# Editing a nanobody against a helical face of a Bdellovibrionales protein

The surface this nanobody covers is mostly helical, with greasy side chains lying among charged and polar ones. It belongs to a nucleotidyltransferase substrate binding protein from a Bdellovibrionales bacterium, possibly a single domain of it.

Target: MASIVHFQKAVQALENSLKAYKSESDTEKKKMIRDSVIQRFEFCVELSWKTAVKVLGLTTSAPKPAIRDMARAGLIANPDKWFQFIEARNKTSHAYDEKIAEEVYQVAESYLKEGQSLLMKLEEQ

Starting nanobody: QVQLAETGGGLVQPGGARTLSCAASESVSKFIALGWYRQAPGKPRELVAEILYLGGAKYGDSLKGRFTISRDNAANTVNLQMNNLAPEDTALYYCNAQRLAGGRDYNYWGQGTQVTVSS

Co-folded model of the target and the binder:
């Protein structure tokens, strides 16, 4: 169930996993942590637009229309980046592939600031 | 117009400590990121420390845990505690604040404060 509190916890969990990944030196453990980053990123992206829809009372029920409405409402500065987050989220089911896992990880890292910016804007509503 | 004012620079002996402070003209809680960068003569500007909205901090690779960033919402400052200073830390230190708003990425910079570690 989407809520600002759930979204905040998801973004915090993602941030924690990114820190853990950067501080780990063991190759096998890093791959396990990267899997956690990818899962948490997937959850963050879903909660991002679903929480915005609920908070703003939007009628949209799909991610791309929701992102456009979020931009129109001033909740996000970079809708093109958010479309990239949706694309990467859609690739998570293929993250068993090393190349795709690394690609999604890089997007997850770039999401962190954008996700916290959205959280900040939603808390001001 | 966001203004950032650094204080706390100066001359320090090797092994010494110093706290830099950056006062913002707007609430520090309105920025997605606050941080410190430094630039030594002939070198590019580099990240020293950055703190995000939810309180996560990251540091430049070469600092070996000697520096700590903190945000004080009540004082409206972002601070850098520097310990065990060495001549290699001699640089102009800049405060930075970042905001994402209105389809734009905003970066605000202070004028910088000089830290000089005499050998």
């Amino acid at each position: 169930m989407a809520s600002i509190v759930h979204f905040q916890k998801a973004v915090q969990a993602l941030e924690n996993s990114l820190k853990a990944y950067k501080s780990e030196s063991d190759t096998e453990k890093k791959k396990m942590i990267r899997d956690s980053v990818i899962q948490r990123f997937e959850f963050c992206v879903e909660l991002s637009w679903k929480t915005a829809v609920k908070v703003l009372g939007l009628t949209t029920s799909a991610p791309k229309p929701a992102i456009r409405d979020m931009a129109r409402a001033g909740l996000i500065a970079n809708p093109d980046k958010w479309f990239q987050f949706i694309e990467a989220r859609n690739k998570t089911s293929h993250a068993y592939d090393e190349k795709i896992a690394e690609e999604v990880y890089q997007v997850a890292e770039s999401y962190l600031k954008e996700g916290q910016s959205l959280l900040m804007k939603l808390e001001e509503q | 117009q966001v203004q950032l004012a650094e204080t706390g620079g100066g001359l320090v002996q090797p092994g010494g400590a110093r706290t830099l402070s950056c006062a913002a003209s707007e609430s520090v809680s309105k920025f997605i990121a606050l941080g410190w960068y430094r630039q030594a003569p002939g070198k590019p500007r580099e990240l020293v420390a950055e703190i995000l909205y939810l309180g996560g901090a990251k540091y430049g690779d070469s600092l070996k845990g000697r520096f700590t960033i903190s945000r004080d919402n009540a004082a409206n400052t972002v601070n850098l505690q520097m310990n065990n200073l060495a001549p290699e830390d001699t640089a102009l230190y800049y405060c930075n604040a970042q905001r994402l708003a209105g389809g734009r990425d905003y970066n605000y910079w202070g004028q910088g404060t000089q830290v000089t570690v005499s050998s």

Numbering runs sequentially along each chain, without an antibody scheme. The binder's CDR loops lie mainly against the target's C-terminal helix, around Lys113, Gln116 and Met120, and reach across to Val11 near the N terminus. All structures and effects here are computed by comparing predicted interfaces, and none is measured.

## Step 1: K30R

Binder Lys30, in CDR1, only grazes target Met120. Binding under K30R is predicted to be severely impaired, and the variant has no reliable placement on the target. The charge is kept and the original contact is marginal, so the contacts do not explain the loss.

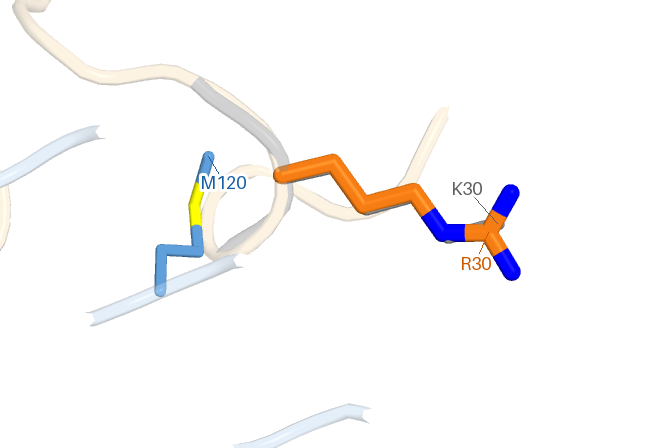
K30R near target Met120, overlaid on the earlier pose, with the old side chain gray, the new one orange and target residues blue. Throughout, dashed lines are the polar contacts of just the one model drawn; the text goes by what most predictions agree on, which may be fewer bonds.

## Step 2: G56L

Binder Gly56, in CDR2, makes faint contact with target Glu15. Predicted binding after G56L is sharply reduced, with no settled pose. Replacing glycine restricts the backbone and adds bulk, but nothing shows whether either matters here.

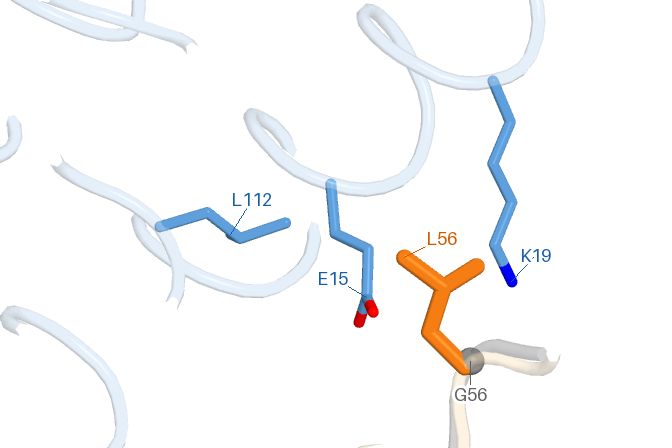
G56L overlaid on the earlier pose, with target Glu15, Lys19 and Leu112.

## Step 3: L54I

Binder Leu54, in CDR2, nestles against target Val11, Gln116 and Leu119, and its backbone hydrogen-bonds to Gln116. The L54I variant is predicted to be a much weaker binder than the running best, and it docks uncertainly. Isoleucine is just as greasy but branches nearer the backbone, so this site probably selects for shape.

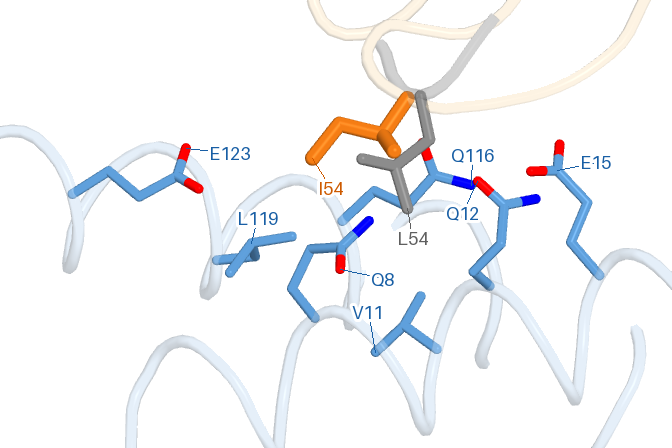
L54I overlaid on the earlier pose, among target residues including Val11, Gln116 and Leu119.

## Step 4: S29N, F31M and D105K

Binder Ser29 and Phe31, in CDR1, both brush target Met120, while Asp105, in CDR3, sits near the like-charged target Glu114. Against the target, this variant is predicted to perform far worse than the running best. No dependable pose emerges. A lysine near Glu114 looks attractive on paper, but any benefit cannot be separated from the CDR1 edits.

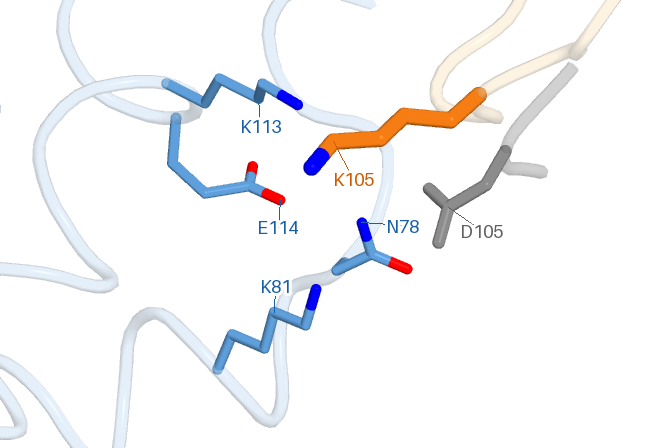
D105K overlaid on the earlier pose, with target Asn78, Lys81, Lys113 and Glu114.

## Step 5: L52R, Y53R and A57S

In CDR2, binder Leu52 rests on target Leu112, Lys113 and Gln116. Binder Tyr53 lies against target Gln116 and Met120, hydrogen-bonding to Glu123 and, through its backbone, to Gln116; binder Ala57 has no persistent contact. With these edits, predicted binding comes out much weaker, and the binder's position is unresolved. Arginine at 52 could bring positive charge close to target Lys113, though no edit is isolated.

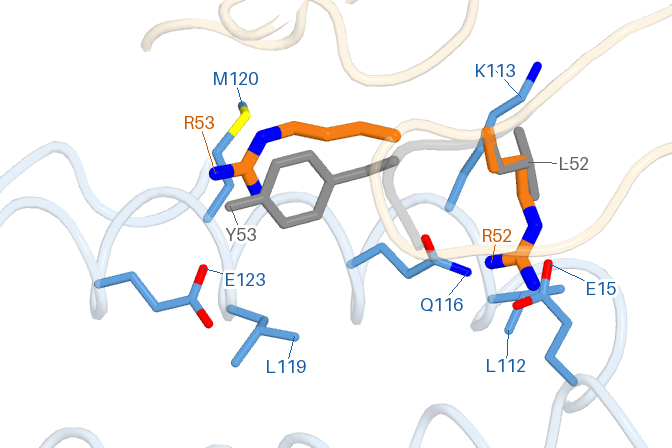
Y53R and L52R overlaid on the earlier pose, with target residues including Lys113, Gln116 and Glu123.

## Step 6: L52Q, L100I and R104K

Binder Leu52 sits on target Leu112, Lys113 and Gln116. In CDR3, binder Leu100 leans on target Glu114 and Ser117, and binder Arg104 skims target Ala77. Modelled binding under these edits is badly impaired, without a credible pose. Losing the nonpolar side chain at 52 is a plausible cause, shared with step 5, but the CDR3 edits may contribute.

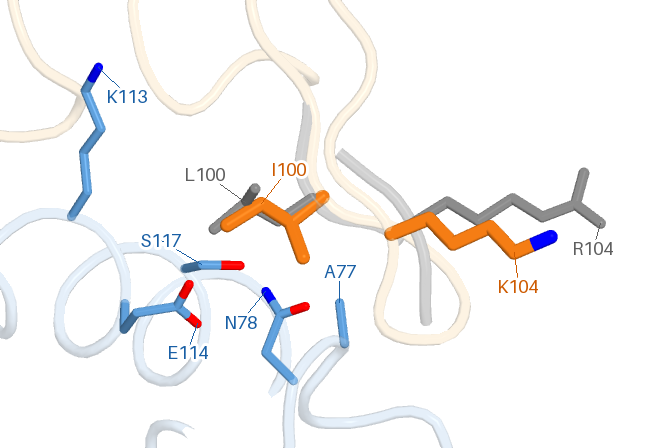
L100I and R104K overlaid on the earlier pose, with target residues including Ala77, Glu114 and Ser117.

## Step 7: I32F, Y53R and Q98E

Binder Ile32, in CDR1, contacts target Lys113, Gln116 and Ser117. Binder Tyr53 spans target Gln116, Met120 and Glu123, and binder Gln98, in CDR3, hydrogen-bonds to target Lys113. After these edits, predicted binding is greatly reduced and no clear pose remains. Both Arg53 and Glu98 could in principle form salt bridges, but giving up the tyrosine ring may cost more than they offer.

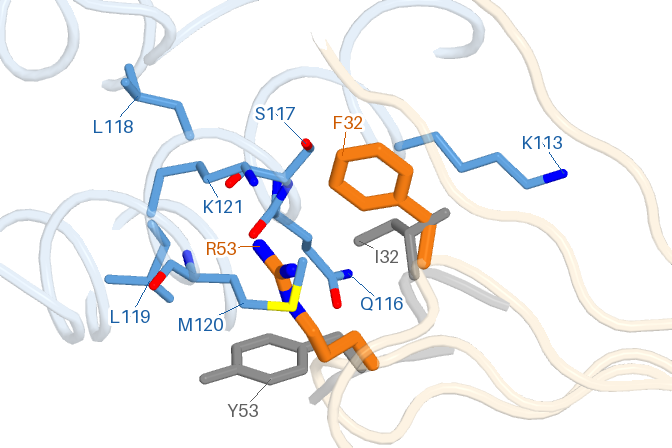
I32F and Y53R overlaid on the earlier pose, with target residues including Lys113, Gln116 and Met120.

## Step 8: Y53F

This edit removes only the hydroxyl of binder Tyr53, the residue that covers target Met120 and hydrogen-bonds to Glu123. The Y53F variant is a far weaker binder in the prediction, with no trustworthy placement. Since the ring is retained, the likely reason is the lost hydrogen bond to Glu123.

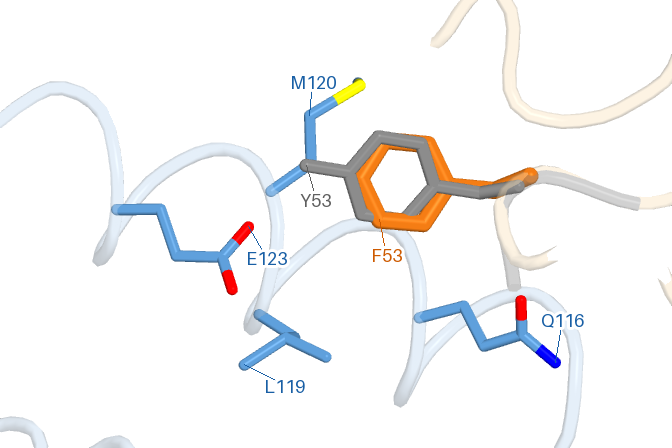
Y53F overlaid on the earlier pose, with target Gln116, Leu119, Met120 and Glu123.

## Step 9: A33W

Binder Ala33, in CDR1, just reaches target Lys113. Against the target, A33W is expected to perform much worse than the running best, and its pose is uncertain. A bulky indole may crowd Lys113, which forms a salt bridge with binder Glu50 and a hydrogen bond with binder Gln98.

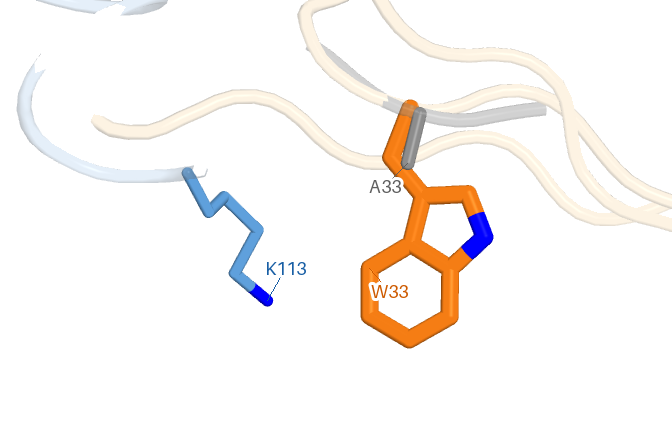
A33W beside target Lys113.

## Step 10: R104D

Binder Arg104 has only a glancing contact with target Ala77. With R104D, computed binding comes out far weaker, and the complex is poorly defined. That contact hardly explains it, although a second acid beside binder Asp105 might add to repulsion from target Glu114.

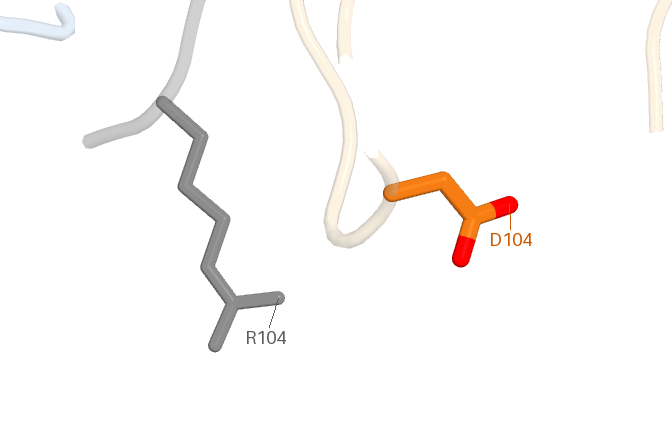
R104D overlaid on the earlier pose, with no target residue close enough to draw.

## Step 11: K30R, I32Y and G56L

Binder Lys30 grazes target Met120, binder Ile32 lies on target Lys113, Gln116 and Ser117, and binder Gly56 brushes target Glu15. Binding under these edits is predicted to improve, and all three are carried into the new running best.

Arg30 still only skims Met120, while Tyr32 keeps Lys113 and Ser117 but leaves Gln116. Leu56 lies against target Glu15, Lys19 and Leu112, with a backbone hydrogen bond to Glu15. Elsewhere, binder Tyr53 gains target Leu119, and binder Leu100 gains target Leu75 and Ile76.

The broader packing probably explains the gain. Yet K30R and G56L each fared very poorly alone, so their effects depend on context. Tyr32 may help seat the binder so that Leu56 can engage, but I32Y is not tested alone and the credit belongs to the combination.

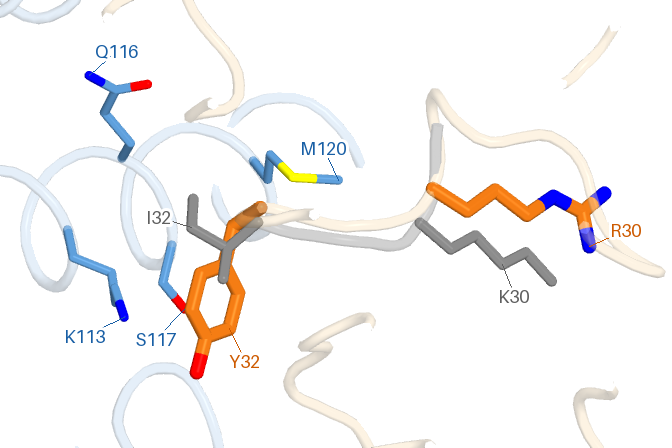
I32Y and K30R with target Lys113, Gln116, Ser117 and Met120.

## Step 12: Y32I, Y53W and L56H

Binder Tyr32 rests on target Lys113 and Ser117, binder Tyr53 runs along the helix from target Gln116 to Glu123, and binder Leu56 covers target Glu15, Lys19 and Leu112. Predicted binding after these edits is steeply reduced, with no convincing pose. The variant undoes part of step 11 and removes the hydroxyl implicated in step 8, and either could account for the drop.

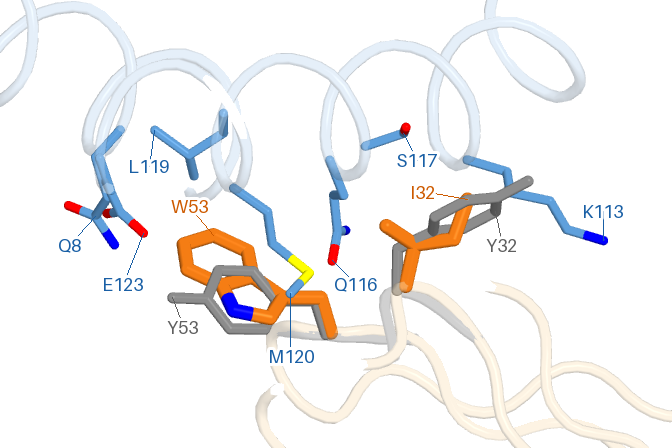
Y53W and Y32I overlaid on the earlier pose, with target residues including Lys113, Met120 and Glu123.

## Step 13: K58Q, L100W and D105T

Binder Lys58, in CDR2, lightly touches target Lys22 and Glu109. Binder Leu100 now tucks against target Leu75, Ile76, Ala77 and Lys121, while binder Asp105 contacts target Ala77 and hydrogen-bonds to Asn78, still close to Glu114. This variant is predicted to be a much weaker binder than the running best and cannot be placed with confidence. Tryptophan may be too large for the niche at the target's loop, though the other edits could matter too.

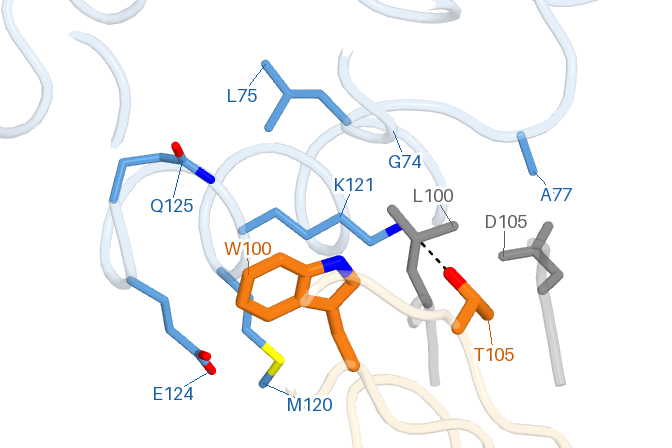
L100W and D105T with target residues including Leu75, Ala77 and Lys121.

## Step 14: V28I

Binder Val28, in CDR1, has no lasting contact with the target. The V28I variant is predicted to perform on par with the running best and is not kept. Isoleucine makes no steady contact either, as one might expect for a small change away from the interface.

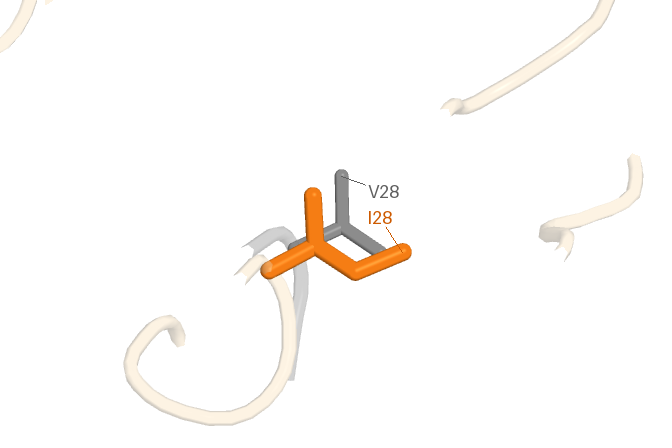
V28I, with no target residue near enough to draw.

## Step 15: L54M

Binder Leu54 now fits against target Val11, Gln12, Gln116 and Leu119, keeping its backbone hydrogen bond to Gln116. With L54M, modelled binding comes out far weaker, and the pose is unreliable. Flexible, unbranched methionine serves no better than isoleucine did, suggesting that the site favors leucine's particular shape.

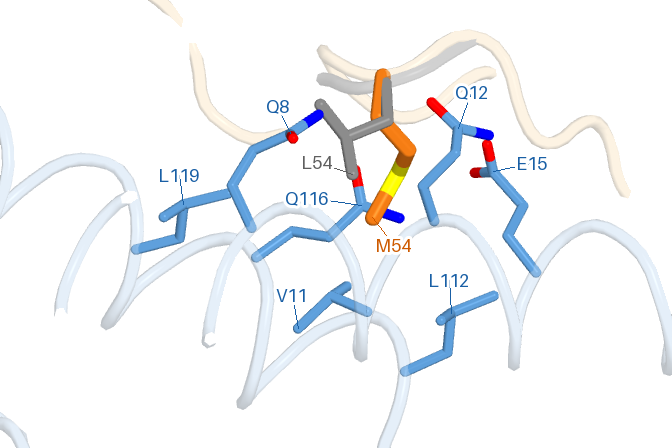
L54M overlaid on the earlier pose, among target residues including Val11, Gln12, Gln116 and Leu119.

## Step 16: Y106Q

Binder Tyr106, in CDR3, makes no regular contact with the target. Binding under Y106Q is predicted to improve, and the edit joins the running best. Gln106 has no steady contact either, and neighboring binder Asp105 loses its packing against target Ala77. The contacts do not explain the gain, which may come indirectly from the conformation of CDR3.

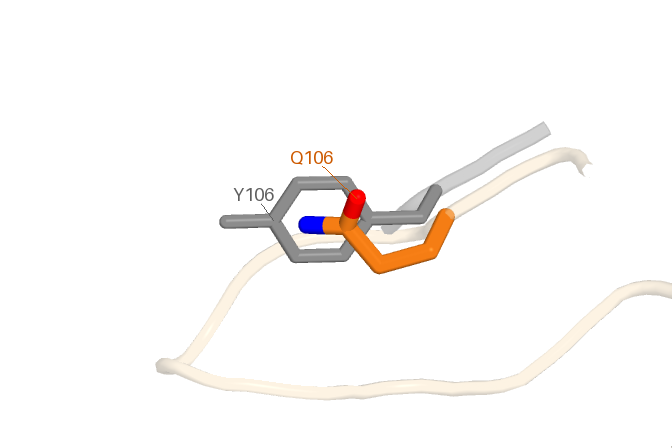
Y106Q, with no target residue within drawing distance.

## Step 17: L56E

Binder Leu56 at this point lies against target Glu15 and Lys19, with its backbone hydrogen bond to Glu15. Predicted binding after L56E is strongly reduced, so leucine stays. Glu56 keeps the backbone bond and touches Glu15 and target Leu112, but it loses Lys19 and places its carboxylate near that of Glu15. Repulsion between the two acids is the likely cause.

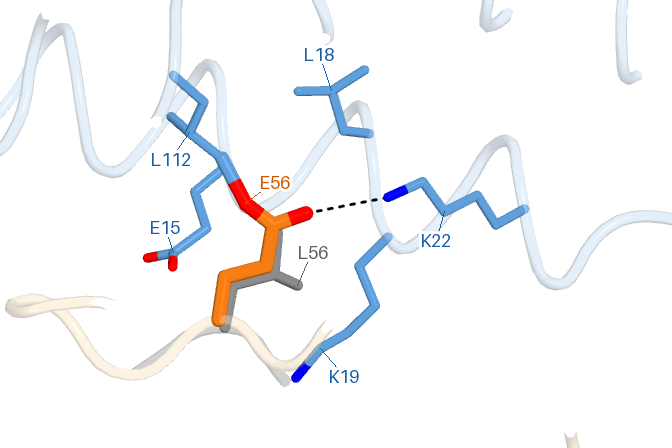
L56E with target Glu15, Leu18, Lys19, Lys22 and Leu112.

## The resulting design

The best design overall is that of step 16, carrying K30R, I32Y, G56L and Y106Q. It is predicted to bind far better than the starting nanobody, with moderate confidence in the modelled interface.

Final nanobody: QVQLAETGGGLVQPGGARTLSCAASESVSRFYALGWYRQAPGKPRELVAEILYLGLAKYGDSLKGRFTISRDNAANTVNLQMNNLAPEDTALYYCNAQRLAGGRDQNYWGQGTQVTVSS

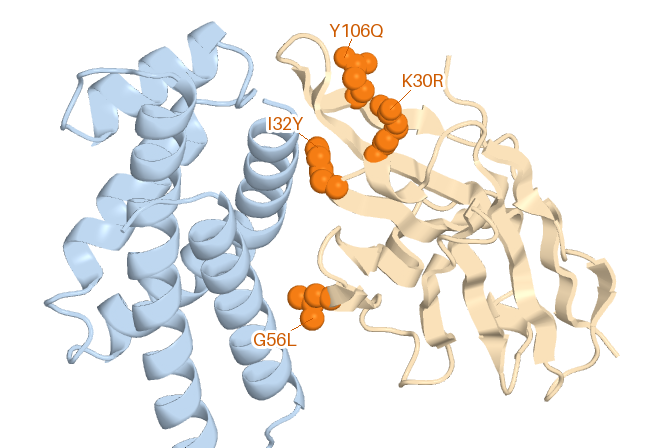
The final complex, with the target pale blue, the binder pale orange and side chains that differ from the start as orange spheres.

## What this target wants from a binder

The predictions favor an interface built around CDR2. The clearest preferences are tyrosine at binder position 53, with its hydroxyl available to target Glu123, and leucine at 54, against target Val11 and Leu119. Both also hydrogen-bond through their backbones to target Gln116. Binder Leu56 extends the nonpolar contact toward target Glu15 and Lys19, but is favored only in the company of Tyr32 and Arg30.

Target Lys113 is met by an acid at binder position 50, an amide at 98, and packing from Leu52 and Tyr32. Binder Leu100 supplies a medium-sized nonpolar side chain for the target's Leu75 to Ala77 loop. These positions are less well established, being either unedited or changed only in groups. Glutamine is favored over tyrosine at binder position 106, for reasons the contacts do not reveal.

The predictions argue against removing the hydroxyl at binder position 53, swapping Leu54 for isoleucine or methionine, putting tryptophan at 33, or placing an acid at 56 or 104. They also caution against judging an edit in one background alone, since edits that are costly singly can belong to a favored combination.